Reading a nanobody interface with a cyclophilin-like fold protein

The target is a cyclophilin-like fold protein from Actinomycetes, possibly one domain of a longer chain.

Target sequence: MVDVTLEEDNPTTRDLLTRLPTTLRLEEFAGREKIGYPSPGLIVEGSPGSDPEDGDLIYFTPWGNIGFYYDASGIDYSEKTIHLGSYDATPDQLAAFDDTDVTIEVVP

Starting nanobody sequence: QLQLVESGGGLVQAGGSMRLSCAASGSSPNDIIGWHRQAPGKQRELVAAMRKDNYHYDDSVKGRFTISRDNTKNTVYLQMNSLKVEDTAVYYCARFFSTQFAVDYWGQGTQVTVSS

Predicted complex (target, then binder):
């Protein structure tokens, strides 16, 4: 179990919240992030961009993926990278979610 | 060892078609590989990229260009149809180290010239 905090109140985070609980297939990319594809894609209009940092949860509009960044080095600001929040997990906890389904849900 | 070698460029008349190839030795099916182009006096711009069955195209080429990959040959293709003079550029194959289109490997480029 990984704790996620939605730190932003923007159209994208509001859309995500309406879908919970939801299931995503997570997969590894490039030793830098876990990615999953909500279907349909999240609402993006009116949501500001960001410069991702380690521990960030983001939505990247060109692919329509949610990303859990654990190595954001060398990645710059993009208006297409929407910051959603942060998560609390070790690399080992994230490594367990390669090519597997996870359920995101609101906890009391 | 990743190597990116472009081929297939040249001169073509407007309205014509051309296919570029990028031999991506050392790549895997999980890599994001794509194409940028740079016209004279302009910045290099993303044209298309793909990973597995996910595709992204710049708006200026949607419906005209198709990116594809043959994993058995580690080769990525850019099929360019309905070419316009403004498509004239050096086309670069690239591998991305992030979903955010950050590039860590560039090819040497292949010239595409579209004449009217």
């Amino acid at each position: 179990m990984v704790d996620v905090t939605l730190e932003e109140d923007n159209p994208t985070t509001r859309d995500l919240l309406t879908r919970l609980p939801t299931t995503l297939r997570l997969e590894e990319f490039a030793g830098r992030e876990k990615i999953g594809y909500p279907s349909p894609g999240l609402i993006v209009e009116g949501s500001p961009g960001s410069d991702p940092e380690d521990g960030d949860l983001i939505y990247f509009t060109p692919w329509g993926n949610i990303g859990f960044y654990y190595d954001a080095s060398g990645i710059d600001y993009s208006e297409k990278t929407i910051h959603l929040g942060s998560y609390d997990a070790t690399p080992d906890q994230l490594a367990a979610f390669d090519d597997t389904d996870v359920t995101i849900e609101v906890v009391p | 060892q990743l190597q990116l070698v472009e081929s297939g460029g040249g001169l073509v008349q407007a309205g014509g078609s051309m296919r570029l190839s990028c031999a991506a030795s050392g790549s895997s099916p999980n890599d994001i590989i794509g194409w940028h182009r740079q016209a004279p006096g302009k910045q290099r711009e993303l044209v298309a990229a793909m990973r597995k069955d996910n595709y992204h195209y710049d708006d200026s080429v949607k419906g005209r260009f198709t990116i594809s990959r043959d994993n058995t040959k580690n080769t990525v293709y850019l099929q360019m149809n309905s070419l316009k003079v403004e498509d004239t550029a050096v086309y670069y194959c690239a591998r991305f180290f992030s979903t955010q289109f950050a590039v860590d490997y560039w090819g040497q480029g292949t010239q595409v010239t579209v004449s009217s």

The target's site spans strands and loops. It combines aromatic residues, including Phe29, Tyr37, Phe60, Trp63 and Tyr69, with aliphatic Ile35 and Ile75 and charged Glu27, Arg32 and Glu33. Numbering runs sequentially along each chain and follows no antibody scheme.

Each mutant is compared with the parent, meaning the best design so far. All structures and effects described here are computed predictions, not measurements.

Is predicted binding enhanced by swapping binder Arg51 to Ser?

Result: No, it is diminished. In the parent, this CDR2 arginine forms a salt bridge with target Glu27 and lies against Phe29. Serine is probably too short to replace either contact, though the mutant cannot be placed reliably.

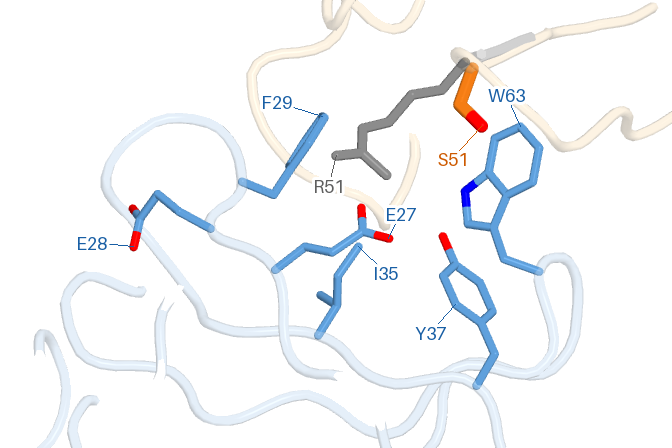
Arg51 to Ser near target Glu27, Phe29 and Trp63, with the old side chain gray, the new one orange and target residues blue. Only one of the repeated predictions is pictured each time, with dashes for its possible hydrogen bonds; only those that persist from model to model count as bonds in the text.

Weaker or stronger: the binder with Arg51 to Glu?

Result: Weaker, by prediction. Its position on the target is uncertain, but a negative charge would plausibly be repelled by target Glu27, which attracts arginine. The parent keeps Arg51.

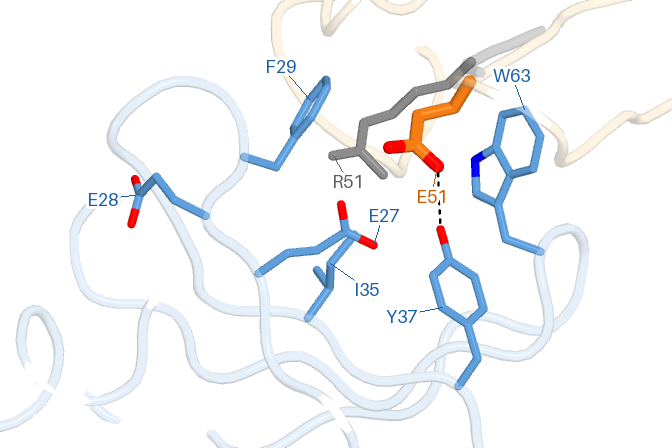
Arg51 to Glu near target Glu27, Glu28 and Phe29.

Is the Phe97 to Leu version expected to bind better than the parent?

Result: No, they are on par. Both CDR3 residues rest against target Arg32 and Gly74, although the mutant loses a backbone hydrogen bond to Arg32. The aromatic ring seems dispensable, but without a gain Phe97 stays.

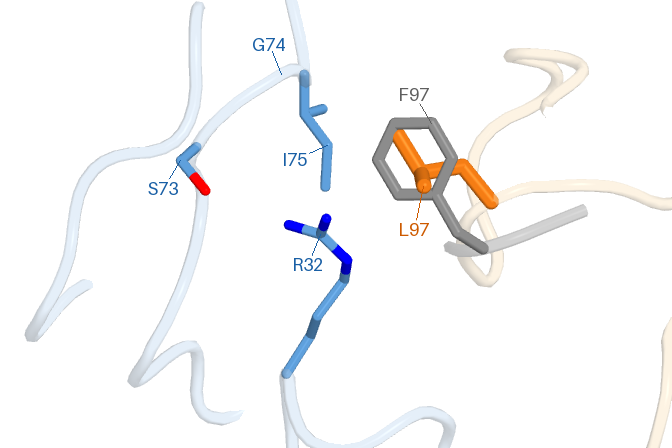
Phe97 to Leu beside target Arg32 and Gly74.

Does swapping Tyr55 to Thr enhance modelled binding?

Result: No, it is essentially unaltered. Either residue at this CDR2 position only grazes target Trp63. Neighbouring binder Asn54 loses its contact with target Tyr37, at no evident cost. The swap is not kept.

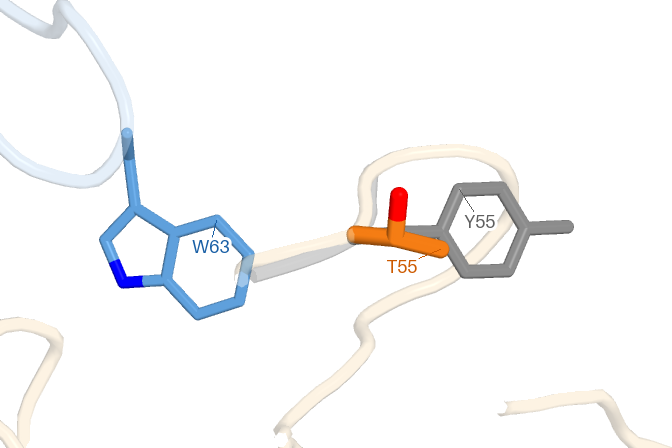
Tyr55 to Thr near target Trp63.

Weaker or stronger: the binder with Phe96 to Glu?

Result: Neither, as computed. This CDR3 position makes only marginal contact with target Phe29 before and after, which may be why it tolerates a charge. The parent is unchanged.

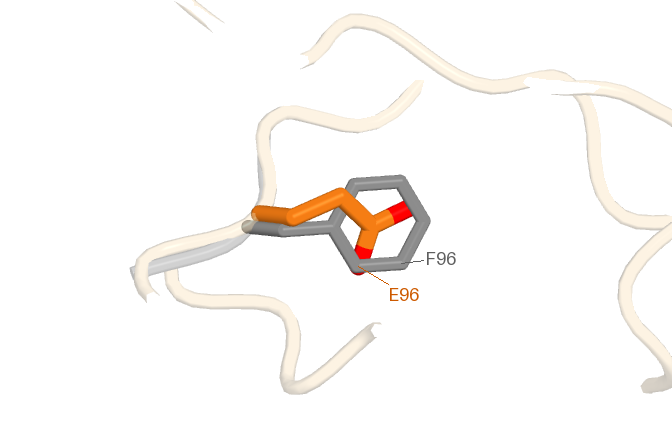
Phe96 to Glu, with no target residue close enough to draw.

Does Met50 to Ile make a better predicted binder than the parent?

Result: No, the two are comparable. Methionine and the branched isoleucine both just brush target Trp63 from CDR2, so there seems little packing to gain or lose. Met50 remains.

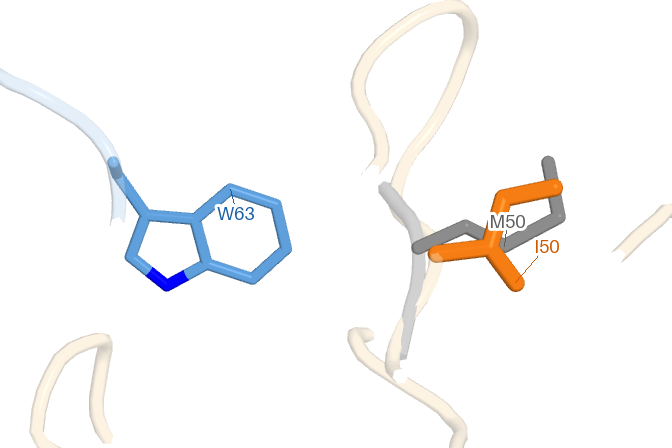
Met50 to Ile near target Trp63.

Is computed binding enhanced by Ser98 to Asp?

Result: No, it is diminished. The small CDR3 serine sits against target Ile75, and the mutant has no dependable bound model. A larger, charged group may suit that hydrophobic neighbour poorly, so serine stays.

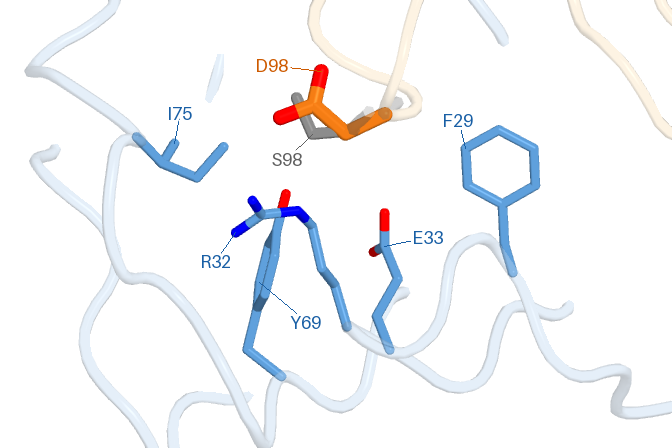
Ser98 to Asp among target Arg32, Glu33 and Ile75.

Weaker or stronger: the binder with Asn30 to Arg?

Result: Neither, in the prediction. The CDR1 asparagine skims target Glu27, Glu28 and Phe29, whereas arginine reaches target Asp98 and Asp99 to form salt bridges. Such pairings may barely repay the cost of shedding water and ordering a long side chain. The swap is set aside.

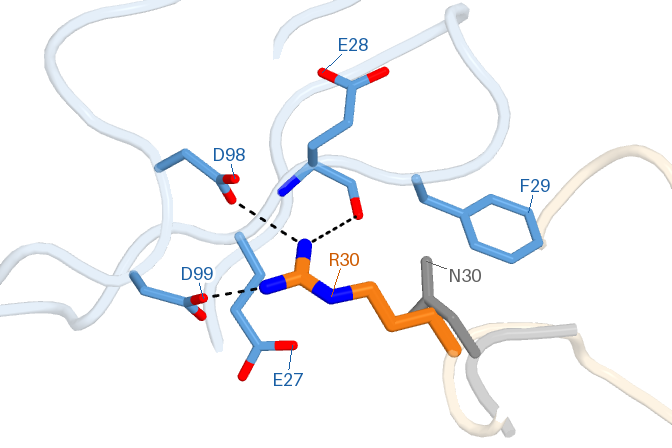
Asn30 to Arg with target Glu27, Glu28, Phe29, Asp98 and Asp99.

Is the Asn30 to Val version expected to outperform the parent?

Result: No, it is a poorer predicted binder, with no trustworthy placement. Asparagine's faint contacts do not explain the drop. Since arginine is tolerated, the loop may disfavor a branched, nonpolar residue here. Asn30 is retained.

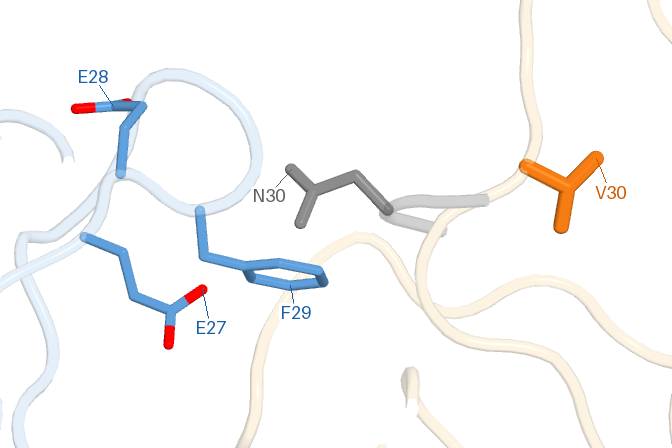
Asn30 to Val, laid onto the parent's pose, near target Glu27, Glu28 and Phe29.

Does Gln100 to Tyr enhance predicted binding?

Result: No, it is greatly diminished. The CDR3 glutamine nestles against target Phe60, Tyr69 and Ile75 and hydrogen bonds to Tyr69 and Thr81. The mutant's arrangement is unresolved, but a rigid ring probably cannot fit the same space and reproduce those bonds. Gln100 stays.

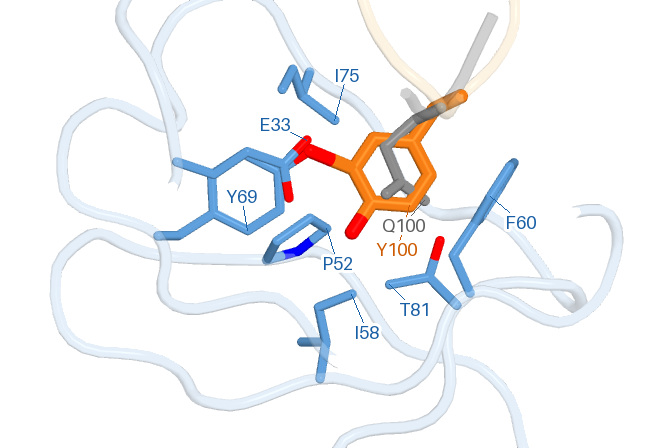
Gln100 to Tyr among target Phe60, Tyr69, Ile75 and Thr81.

Weaker or stronger: the binder with Thr99 to Met?

Result: Stronger, by prediction, and this mutant becomes the parent. The CDR3 threonine contacts target Phe29, Glu33 and Trp63. Methionine keeps that packing and the backbone hydrogen bond to Trp63, and also reaches Ile35. The hydrogen bonds to Glu33 disappear, as does the one from binder Gln100 to target Thr81. Fuller hydrophobic packing by the longer, flexible chain appears to outweigh these losses.

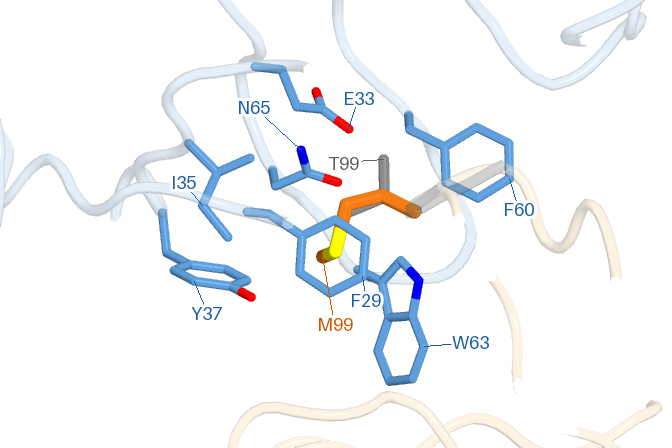
Thr99 to Met among target Phe29, Glu33, Ile35 and Trp63.

With Met99 in place, does Arg51 to Ser give a better binder than the parent?

Result: No, it is modelled as poorer. Serine touches target Trp63 but gives up the Glu27 salt bridge and the Phe29 contact, apparently an unequal trade. Arginine is kept.

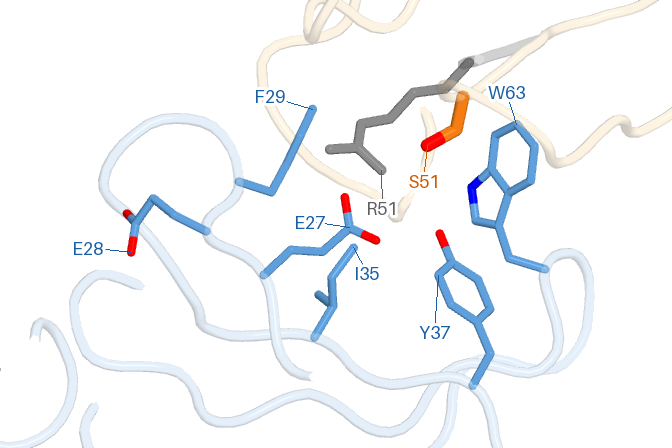
Arg51 to Ser near target Glu27, Phe29 and Trp63.

Does swapping Ser98 to Pro enhance computed binding?

Result: No, it is sharply diminished. The parent's serine rests on target Ile75, while the mutant cannot be positioned with confidence. Proline restricts the backbone and lacks an amide hydrogen, so it may distort the stretch of CDR3 that presents Met99 and Gln100. Ser98 remains.

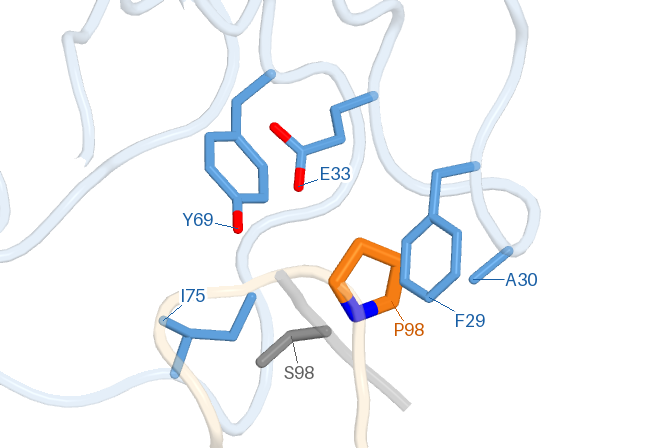
Ser98 to Pro, laid onto the parent's pose, near target Phe29, Glu33 and Ile75.

Weaker or stronger: the binder with Asn54 to Arg?

Result: Stronger, as modelled, and the swap is carried forward. Before the swap, this CDR2 asparagine hydrogen bonds to target Tyr37 and lies against Tyr37 and Trp63. Arginine loses the bond but still meets both rings. Its long chain and flat, positive tip may suit aromatic surfaces better, although the contacts alone do not establish this.

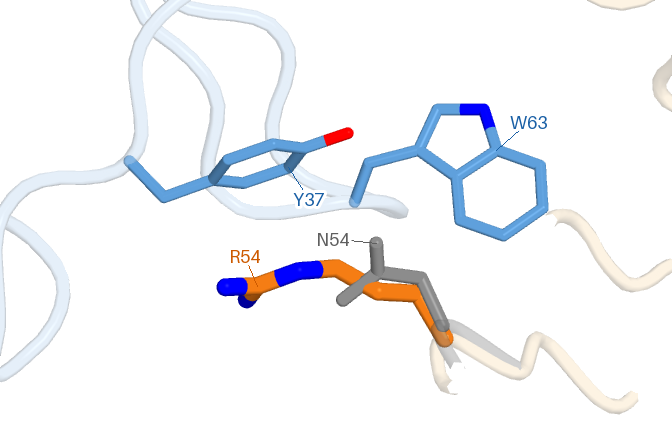
Asn54 to Arg beside target Tyr37 and Trp63.

Now that the parent carries Arg54 and Met99, is its Arg51 to Ser version expected to bind better?

Result: No, it is a far poorer predicted binder. Once again, a contact with target Trp63 replaces the salt bridge to Glu27 and the packing against Phe29. Binder Arg54 adds a positive charge to the same loop but apparently cannot take over that role. Arg51 stays.

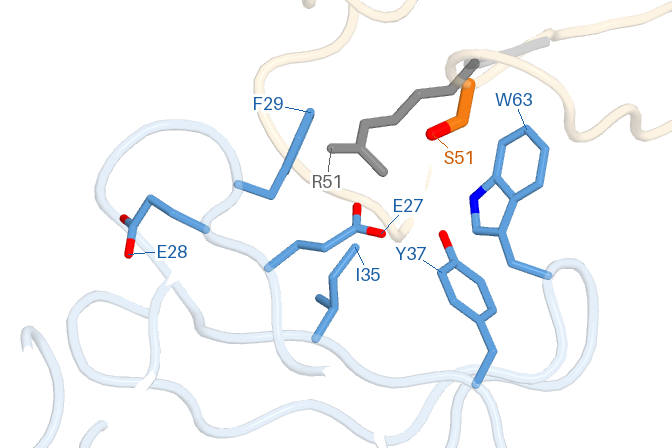
Arg51 to Ser near target Glu27, Phe29, Tyr37 and Trp63.

Is predicted binding enhanced by Phe96 to Ser?

Result: Yes, it is enhanced, and this mutant is the new parent. Serine, like phenylalanine, hardly meets target Phe29, and binder His56 loses its contact with target Trp63, so the contacts do not explain the gain. Glutamate here makes no difference in the starting design, which suggests that removing the ring may not be enough. A small, uncharged residue perhaps lets CDR3 settle more favorably.

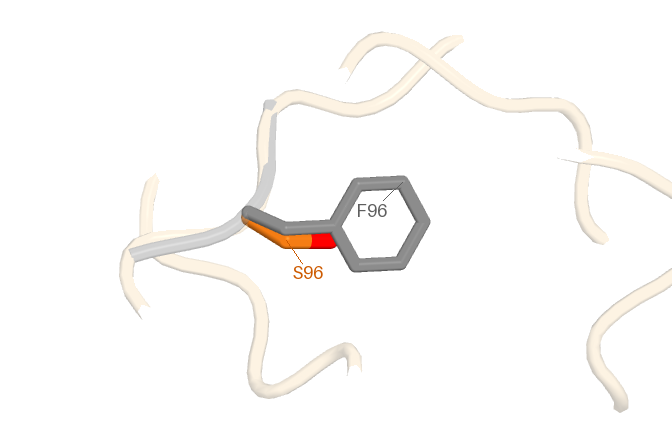
Phe96 to Ser, with no target residue near enough to show.

Weaker or stronger: the binder with Ser98 to Trp?

Result: Much weaker, by prediction. Serine fits beside target Ile75, but no reliable complex emerges with tryptophan, whose double ring probably crowds the site. Taken with aspartate and proline, this suggests that the position needs a small, neutral residue that leaves the backbone free. The parent keeps serine.

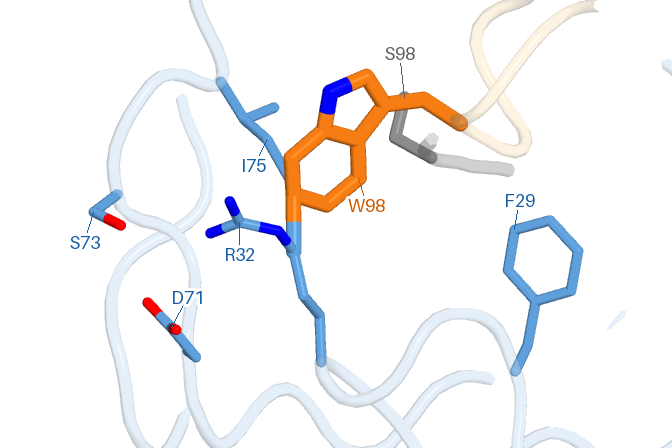
Ser98 to Trp among target Arg32, Asp71, Ser73 and Ile75.

Is the Ile32 to Leu version a better modelled binder than the parent?

Result: No, they are on par. Both CDR1 side chains lie against target Phe29 and Trp63, and their equal size and similar chemistry probably make them interchangeable. Binder His56 regains its contact with target Trp63, and binder Met99 gains a backbone hydrogen bond to target Glu33, without evident benefit. Ile32 is retained.

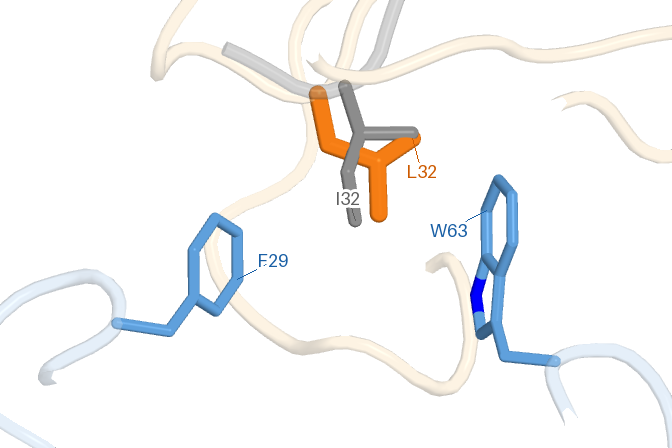
Ile32 to Leu beside target Phe29 and Trp63.

The best design overall carries Asn54 to Arg, Phe96 to Ser and Thr99 to Met. It is predicted to bind far better than the starting nanobody, and its interface is modelled with moderate confidence.

Final nanobody sequence: QLQLVESGGGLVQAGGSMRLSCAASGSSPNDIIGWHRQAPGKQRELVAAMRKDRYHYDDSVKGRFTISRDNTKNTVYLQMNSLKVEDTAVYYCARSFSMQFAVDYWGQGTQVTVSS

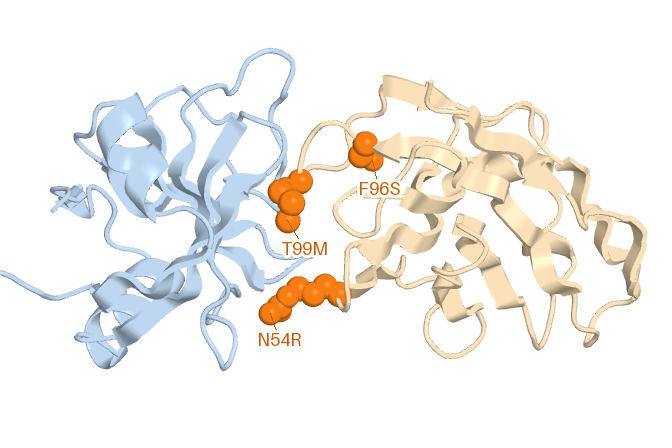
The whole final complex, with the target pale blue, the binder pale orange and the side chains that differ from the start as orange spheres.

Against this target, the predictions favor a CDR3 that fits closely into the hydrophobic part of the site. Binder position 99 does best with a long, flexible, nonpolar methionine that reaches target Ile35 alongside Phe29 and Trp63. It is flanked by a small serine at 98 and a glutamine at 100 that both packs and hydrogen bonds to target Tyr69. Position 97 accepts phenylalanine or leucine, and serine is preferred at 96 for reasons the contacts leave open. Binder Phe101 covers target Phe60, Pro62 and Trp63, though no swap tests it.

In CDR2, the predictions favor arginine at 51, which joins binder Lys52 in pairing with target Glu27, and arginine at 54 against target Tyr37 and Trp63. In CDR1, isoleucine or leucine serves at 32. The choices to avoid are serine or glutamate at 51, valine at 30, tyrosine at 100, and acidic, bulky or backbone-constraining residues at 98.